# Mutating a nanobody against ribonuclease P protein component 1

The target is ribonuclease P protein component 1 from Candidatus Bathyarchaeota.

Target sequence: MKNISHILQDEFIGLDVKVVKSTNPSCVNLRGRVIDETKNTFRIICKDGEEKVLIKENCVFHFTLLDKTIIEVDGKVLIGRPEDRVKKMIRRRW

Starting nanobody, numbered sequentially rather than by an antibody scheme: EVQLVESGGGVVQPGGSLRLSCAASGSTSGIFLMYWYRQAAGIERELIATIFGDDDPDYVDSVKGRFTISRDNSENTMYLQMNSLRAEDTGLYYCAARTFEGGKPDLYWGQGTLVTVSS

A model of the two together, with the target as the first chain:
């Protein structure tokens, strides 16, 4: 059974995204679909059909979940790939 | 593997209206962005409208306010309502769809439907 309370641990690939704040003003209000993710970045296809690379730590995102719920996430909390975020949260010393 | 079929083209007088349809079939669940392009004779195909998801449209300036793109969630069909048509709107209208499945984006095209605006 999927644990939907662990959204930050889930892969964001395939979700629709909007940049609502960014240290790069040209990124603000960009919308697209996440097609790839690295430790520090998302790659998206934008509304104009172009691919863009977004630096996670520079942005605040709105993601649209499958049930149409919109969540706001500061990209700094998304550093790391999903599998690494899951391992970090499960394996604490002591 | 998505197939796109346009319909609704025809001949109309200036100031008239037409509604184009783009029916999608095949593996349609991965479609997240759909487009309308048009191509007049001797001119490059131009993007005129997009719809991201099912409710986030965008338009080029030349059609803004006159054309409305929409998408029917239940029928895998995109529409283009064209009002206040002008002679320069004459051309072949294509729909296109972008998919994301199996970690890969793909782009699919329809065959086009002809719109002629003339007296």
């Amino acid at each position: 059974m999927k644990n939907i309370s662990h959204i930050l641990q889930d892969e964001f690939i395939g979700l629709d995204v909007k940049v609502v704040k960014s240290t790069n003003p040209s990124c603000v209000n960009l919308r697209g679909r996440v097609i790839d993710e690295t430790k520090n970045t998302f790659r998206i296809i934008c509304k104009d059909g172009e691919e863009k690379v977004l630096i996670k730590e520079n942005c605040v995102f709105h993601f649209t979940l499958l049930d149409k719920t919109i969540i706001e996430v500061d990209g700094k909390v998304l550093i790391g790939r999903p599998e690494d975020r899951v391992k970090k949260m499960i394996r604490r010393r002591w | 593997e998505v197939q796109l079929v346009e319909s609704g083209g025809g001949v109309v007088q200036p100031g008239g209206s037409l509604r184009l349809s783009c029916a999608a079939s095949g593996s349609t669940s991965g479609i997240f962005l759909m487009y309308w392009y048009r191509q007049a004779a001797g001119i490059e195909r131009e993007l005129i409208a997009t719809i991201f998801g099912d409710d986030d449209p965008d338009y080029v300036d030349s059609v803004k306010g006159r054309f409305t793109i929409s998408r029917d969630n239940s029928e895998n069909t995109m529409y283009l309502q064209m009002n206040s048509l002008r002679a320069e709107d004459t051309g072949l209208y294509y729909c296109a769809a972008r998919t994301f499945e199996g970690g890969k984006p793909d782009l699919y095209w329809g065959q086009g439907t002809l719109v002629t605006v003339s007296s």

All structures and effects on binding described here are computed predictions, not laboratory measurements.

Round 1. In the p.Thr50Asn + p.Arg98Ile variant, predicted binding is far weaker than in the parent, here the starting nanobody. Binder Thr50 in CDR2 grazes target Lys47, and Arg98 in CDR3 rests against target Ile45. The variant cannot be placed reliably, and either mutation could be responsible.

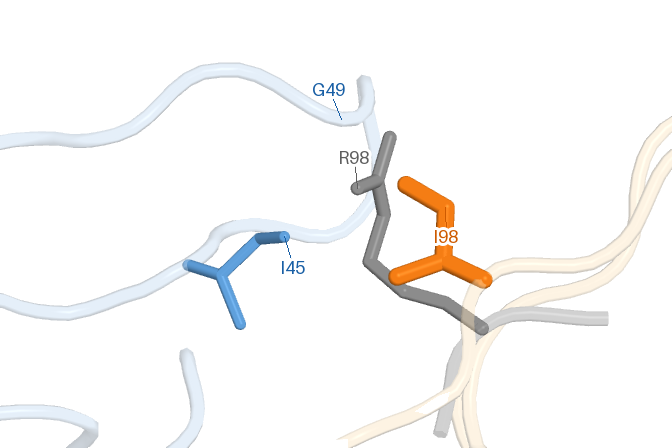
Close-up of p.Arg98Ile, with the old side chain gray, the new one orange, and target Ile45 and Gly49 blue. Dashes in these pictures mark polar contacts in a single prediction; the description keeps to bonds found in a majority of the models.

Round 2. Compared with the parent, p.Asp106Ser produces about equivalent predicted binding. Neither side chain at this CDR3 position keeps a contact with the target, which may explain the tolerance. Binder Asp56 stops packing against target Lys47 at no evident cost. The parent stays.

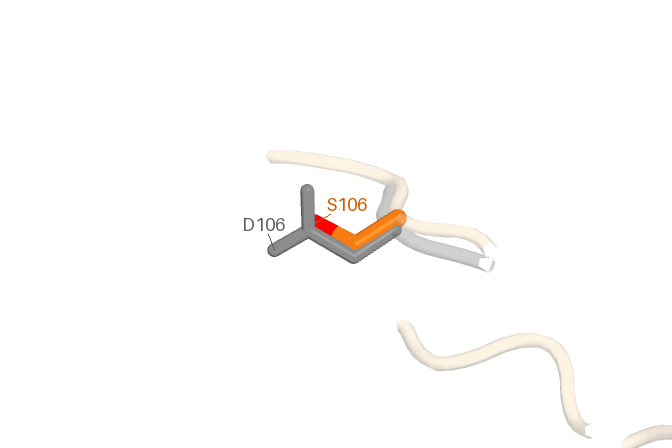
The p.Asp106Ser site, with no target residue near enough to draw.

Round 3. The p.Asp56Gly + p.Pro105Gly mutant looks like a step backward in the prediction. In the parent, Asp56 in CDR2 forms salt bridges with target Arg31 and Lys47, while Pro105 in CDR3 lies against target Ile45. No dependable pose emerges. Lost charge pairing or more flexible loops could account for this.

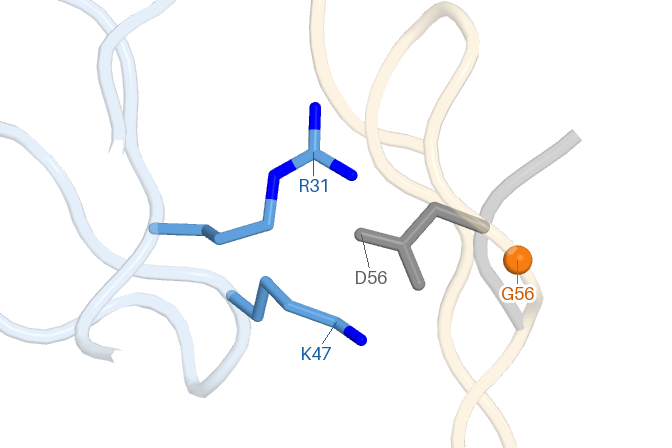
Overlay of p.Asp56Gly on the parent's pose, with target Arg31 and Lys47.

Round 4. With p.Phe32Glu + p.Phe100Val, the modelled hold on the target is much weaker than the parent's. Binder Phe32 in CDR1 meets target Arg33 and Ile45, and Phe100 in CDR3 covers target Ile13, Gly14, Arg33 and Ile35. The variant's placement is uncertain, plausibly because a carboxylate and a short valine cover these isoleucines poorly.

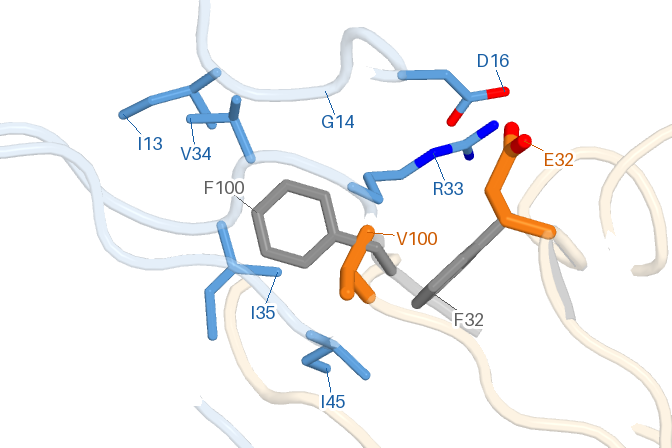
Overlay of p.Phe32Glu + p.Phe100Val on the parent's pose, near target Ile13, Arg33, Ile35 and Ile45.

Round 5. Introducing p.Pro105Ser gives tighter predicted binding than the parent. Proline sits against target Ile45, whereas serine only brushes it, so the contacts do not explain the gain. Freeing the CDR3 backbone from the proline ring is one possibility. This variant becomes the parent.

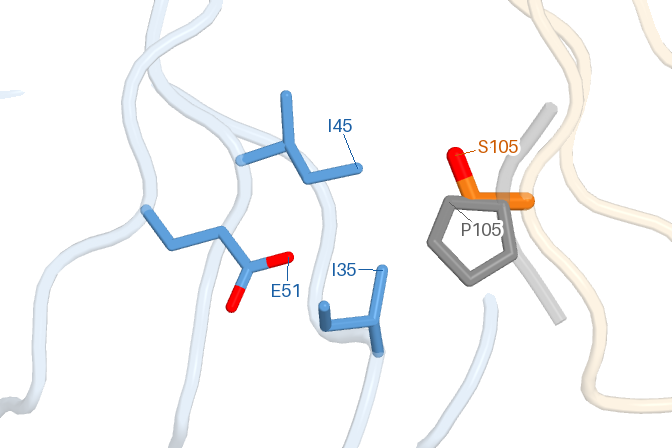
The p.Pro105Ser site beside target Ile35, Ile45 and Glu51.

Round 6. Honestly, the p.Asp58Asn mutant looks like a wash in the model. Binder Asp58 in CDR2 has no lasting contact, while asparagine reaches target Lys47, and binder Thr50 gains a hydrogen bond to that lysine's backbone. The added contacts bring no clear benefit, and the mutation is not kept.

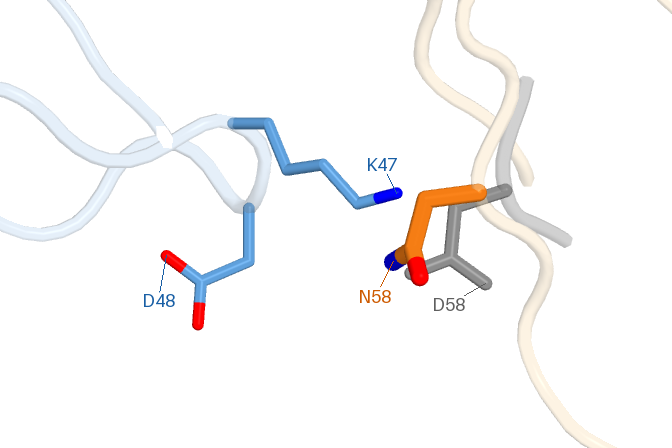
The p.Asp58Asn site beside target Lys47 and Asp48.

Round 7. In the p.Leu33Gln + p.Asp56Ile variant, binding is expected to be far weaker than in the parent. Binder Leu33 in CDR1 leans on target Lys47, and Asp56 pairs with target Arg31 and Lys47. The variant finds no convincing pose. It makes a nonpolar contact polar and removes a complementary charge, and either could hurt.

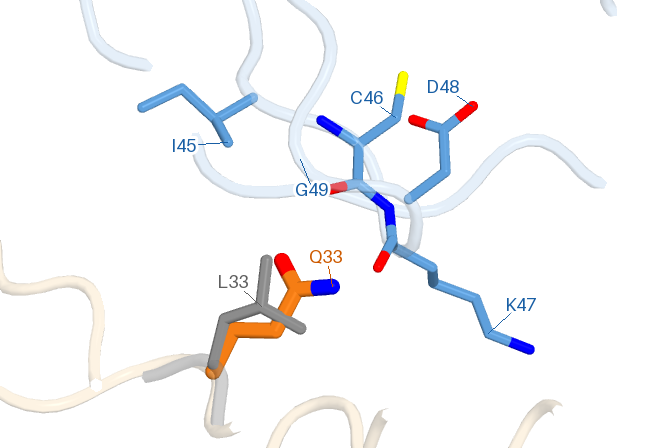
Overlay of p.Leu33Gln on the parent's pose, with target Ile45 through Gly49.

Round 8. Relative to the parent, p.Thr50Glu + p.Phe52Lys produces much looser computed binding. Binder Phe52 in CDR2 spreads over target Asp16, Arg31, Gly32 and Lys47, and binder Thr50 just reaches the same lysine. No reliable pose remains. Losing the flat ring and placing new charges where water is scarce are both plausible costs.

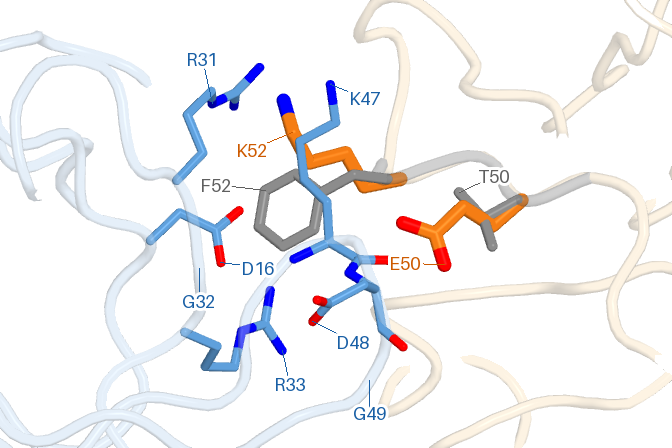
Overlay of p.Thr50Glu + p.Phe52Lys on the parent's pose, near target Asp16, Arg31, Gly32 and Lys47.

Round 9. The p.Pro57Ala + p.Phe100Ser mutant is predicted to fall behind the parent. Binder Ser100 retains target Arg33 but loses Ile13, Gly14 and Ile35, and Ala57 in CDR2 gives up a faint touch on target Lys47. Uncovering the isoleucines seems the likelier cause, although the mutations are not tested separately.

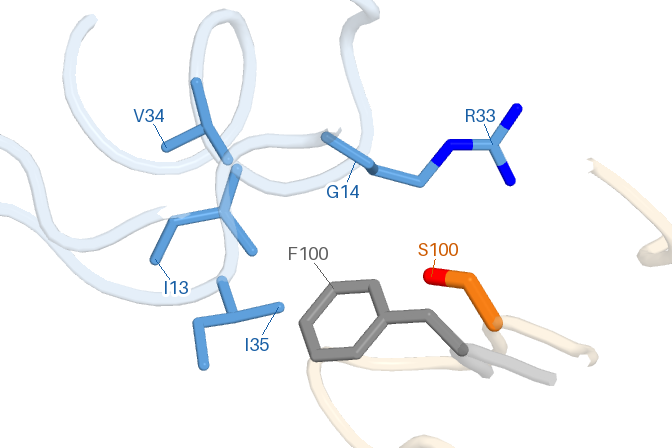
The p.Phe100Ser site beside target Ile13, Gly14, Arg33 and Ile35.

Round 10. With p.Tyr35Leu + p.Phe52Asn, predicted binding is far weaker than the parent's. Binder Tyr35 in CDR1 only skims target Gly49, whereas Phe52 lies across target Asp16, Arg31, Gly32 and Lys47. The variant cannot be positioned with confidence. A small polar amide probably replaces that broad ring poorly, though losing tyrosine may contribute.

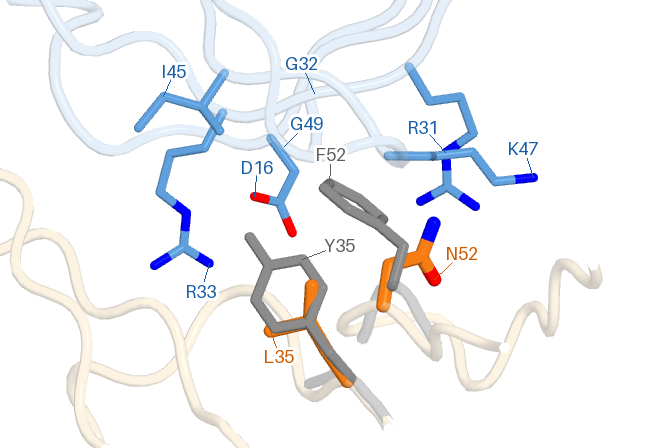
Overlay of p.Tyr35Leu + p.Phe52Asn on the parent's pose, near target Asp16, Gly32, Lys47 and Gly49.

Round 11. Against the parent, p.Glu101Ile + p.Gly103Arg produces tighter modelled binding. Neither original CDR3 residue engages the target steadily, nor does Ile101. Arg103, however, forms a salt bridge with target Glu11 and lies along target Ile13. Its reach and charge may explain the gain, but removing the binder's glutamate could also help. Both mutations carry forward.

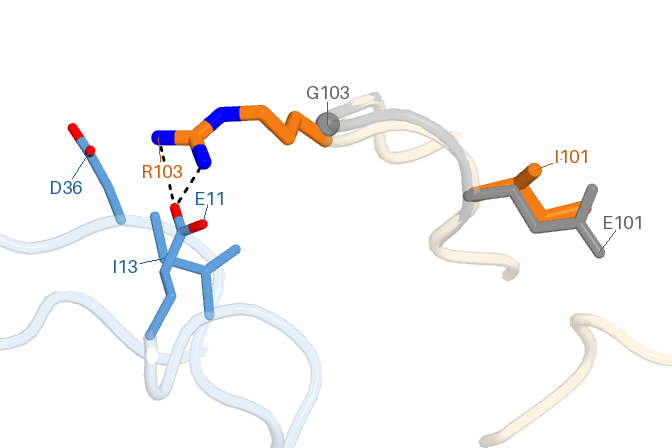
The p.Glu101Ile + p.Gly103Arg sites with target Glu11, Ile13 and Asp36.

Round 12. The p.Phe100Asn + p.Arg103Ile mutant looks like a large step backward in the model. Asparagine puts a polar group where binder Phe100 covers target Ile13 and Ile35, and isoleucine cannot keep the salt bridge to target Glu11. The resulting pose is doubtful, and both losses may matter.

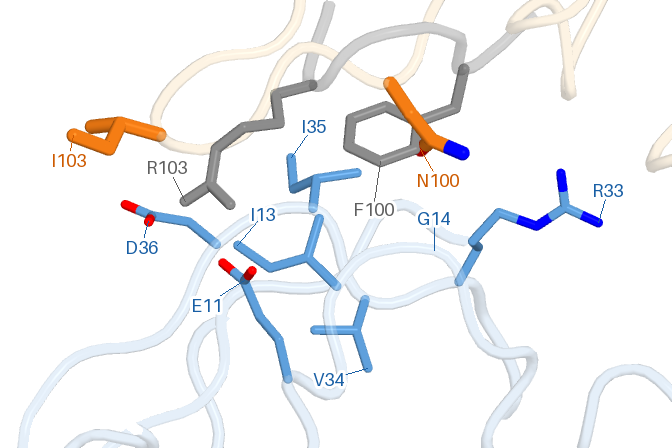
The p.Phe100Asn + p.Arg103Ile sites with target Glu11, Ile13, Arg33 and Ile35.

Round 13. In the p.Phe32Glu + p.Phe100Trp variant, computed binding is much weaker than in the parent. The two binder phenylalanines normally share target Arg33 and cover nearby isoleucines, but no trustworthy pose survives their replacement. Glu32 now fares badly alongside both a smaller and a larger residue 100, which casts suspicion on it without isolating it.

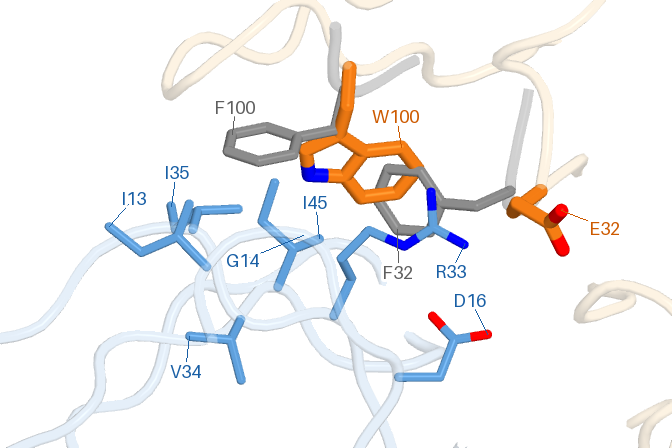
Overlay of p.Phe32Glu + p.Phe100Trp on the parent's pose, near target Ile13, Arg33, Ile35 and Ile45.

Round 14. Compared with the parent, p.Phe52Arg + p.Arg103Lys gives far looser predicted binding. Binder position 52 gains a positive charge where its ring meets target Arg31 and Lys47, and lysine may not reproduce the hold of Arg103 on target Glu11 and Ile13. With the pose uncertain, both explanations remain inferences.

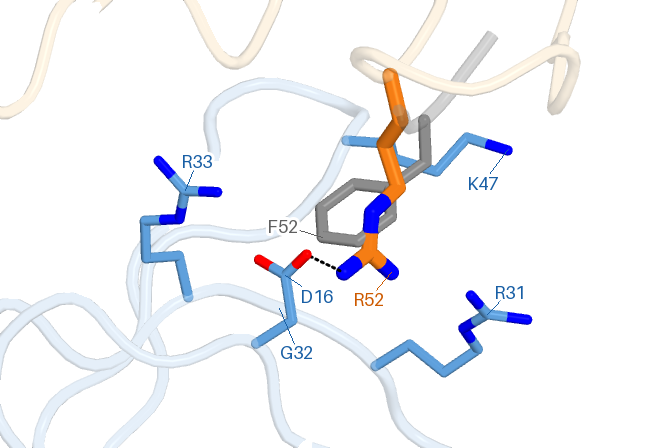
The p.Phe52Arg site with target Asp16, Arg31, Gly32, Arg33 and Lys47.

Round 15. The p.Arg98Asn + p.Phe100Leu mutant looks like an improvement in the prediction. Binder Asn98 still meets target Ile45 but lacks arginine's hydrogen bond to the backbone of target Gly49. Leu100 keeps target Ile13, Arg33 and Ile35, losing Gly14. Elsewhere in the binder, Thr50 gains a hydrogen bond to the backbone of target Lys47, Ser105 reaches target Ile35, and Phe52 leaves target Arg31. The smaller pair may let the loops reseat while preserving nonpolar cover. Both mutations join the parent.

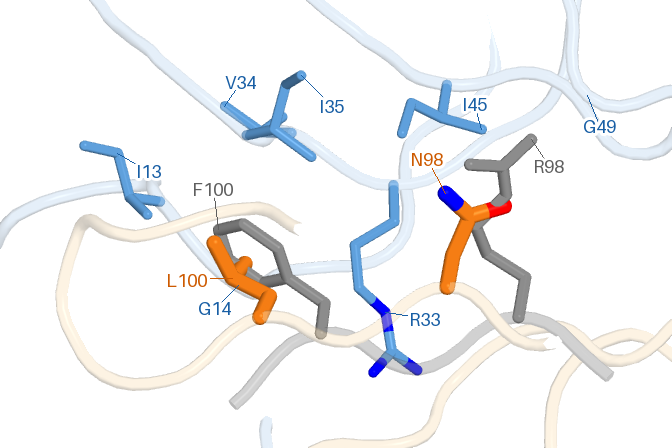
The p.Arg98Asn + p.Phe100Leu sites with target Ile13, Arg33, Ile35, Ile45 and Gly49.

Round 16. With p.Phe32Gln, the expected hold on the target is far weaker than the parent's. The ring against target Arg33 and Ile45 is gone, and the binder has no clear placement. This single, uncharged replacement suggests that losing the ring is damaging even without the charge introduced in rounds 4 and 13.

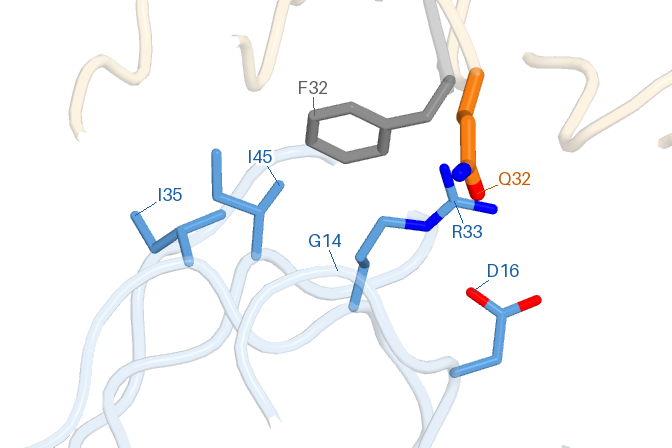
Overlay of p.Phe32Gln on the parent's pose, near target Arg33, Ile35 and Ile45.

Round 17. Introducing p.Leu33Val + p.Leu100Tyr produces much looser modelled binding than the parent. Binder Leu33 lightly touches target Ile45, Cys46, Lys47 and Gly49, while Leu100 fits against target Ile13, Arg33 and Ile35. The variant's pose is unreliable. Valine may be too short, or tyrosine's hydroxyl may be unwelcome where phenylalanine was tolerated.

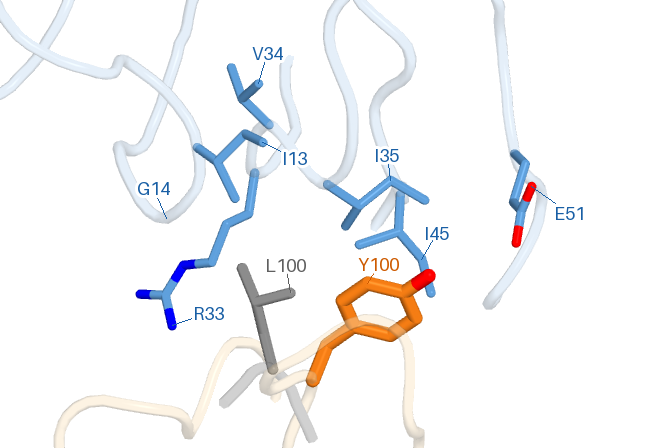
The p.Leu100Tyr site with target Ile13, Arg33 and Ile35.

Round 18. Honestly, the p.Phe52Gly + p.Arg103Pro mutant looks like a major setback in the model. Glycine removes the ring lying on target Asp16, Gly32, Arg33 and Lys47. Proline removes the arginine that engages target Glu11 and Ile13. No credible pose results, so any relief of repulsion from nearby target Arg81 appears insufficient.

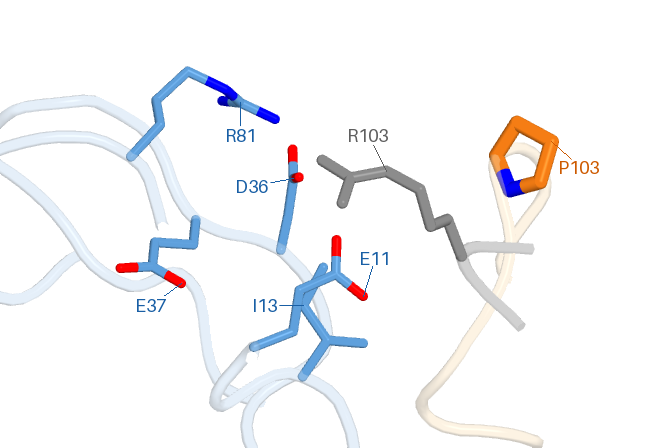
Overlay of p.Arg103Pro on the parent's pose, near target Glu11, Ile13 and Arg81.

The best design is the round 15 variant, carrying p.Arg98Asn + p.Phe100Leu + p.Glu101Ile + p.Gly103Arg + p.Pro105Ser. It is predicted to bind far better than the starting nanobody, with moderate confidence in its interface.

Final sequence: EVQLVESGGGVVQPGGSLRLSCAASGSTSGIFLMYWYRQAAGIERELIATIFGDDDPDYVDSVKGRFTISRDNSENTMYLQMNSLRAEDTGLYYCAANTLIGRKSDLYWGQGTLVTVSS

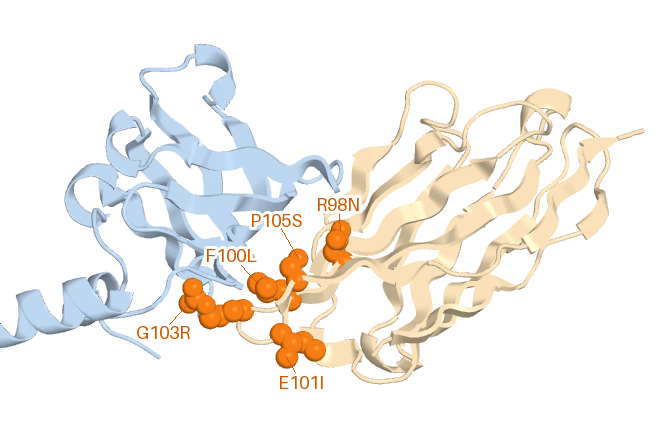
The final complex, with the target pale blue, the binder pale orange, and side chains that differ from the start as orange spheres.

Against this target, the predictions favor nonpolar cover with complementary charges alongside. Binder Phe32, on target Arg33 and Ile45, has the most direct support. Paired mutations also point to a ring at binder position 52, over target Gly32 and Lys47, and a sizeable hydrophobic residue at 100, over target Ile13 and Ile35, where leucine together with binder Asn98 does best. The favored charges are binder Asp56 facing target Lys47 and binder Arg103, introduced with Ile101, facing target Glu11. In the binder, serine is preferred to proline at 105, and Leu33, Tyr35 and Thr50 are safest retained. The predictions discourage polar or charged replacements at 32 and 52 and small polar residues at 100, while the changes tried at 58 and 106 make little difference.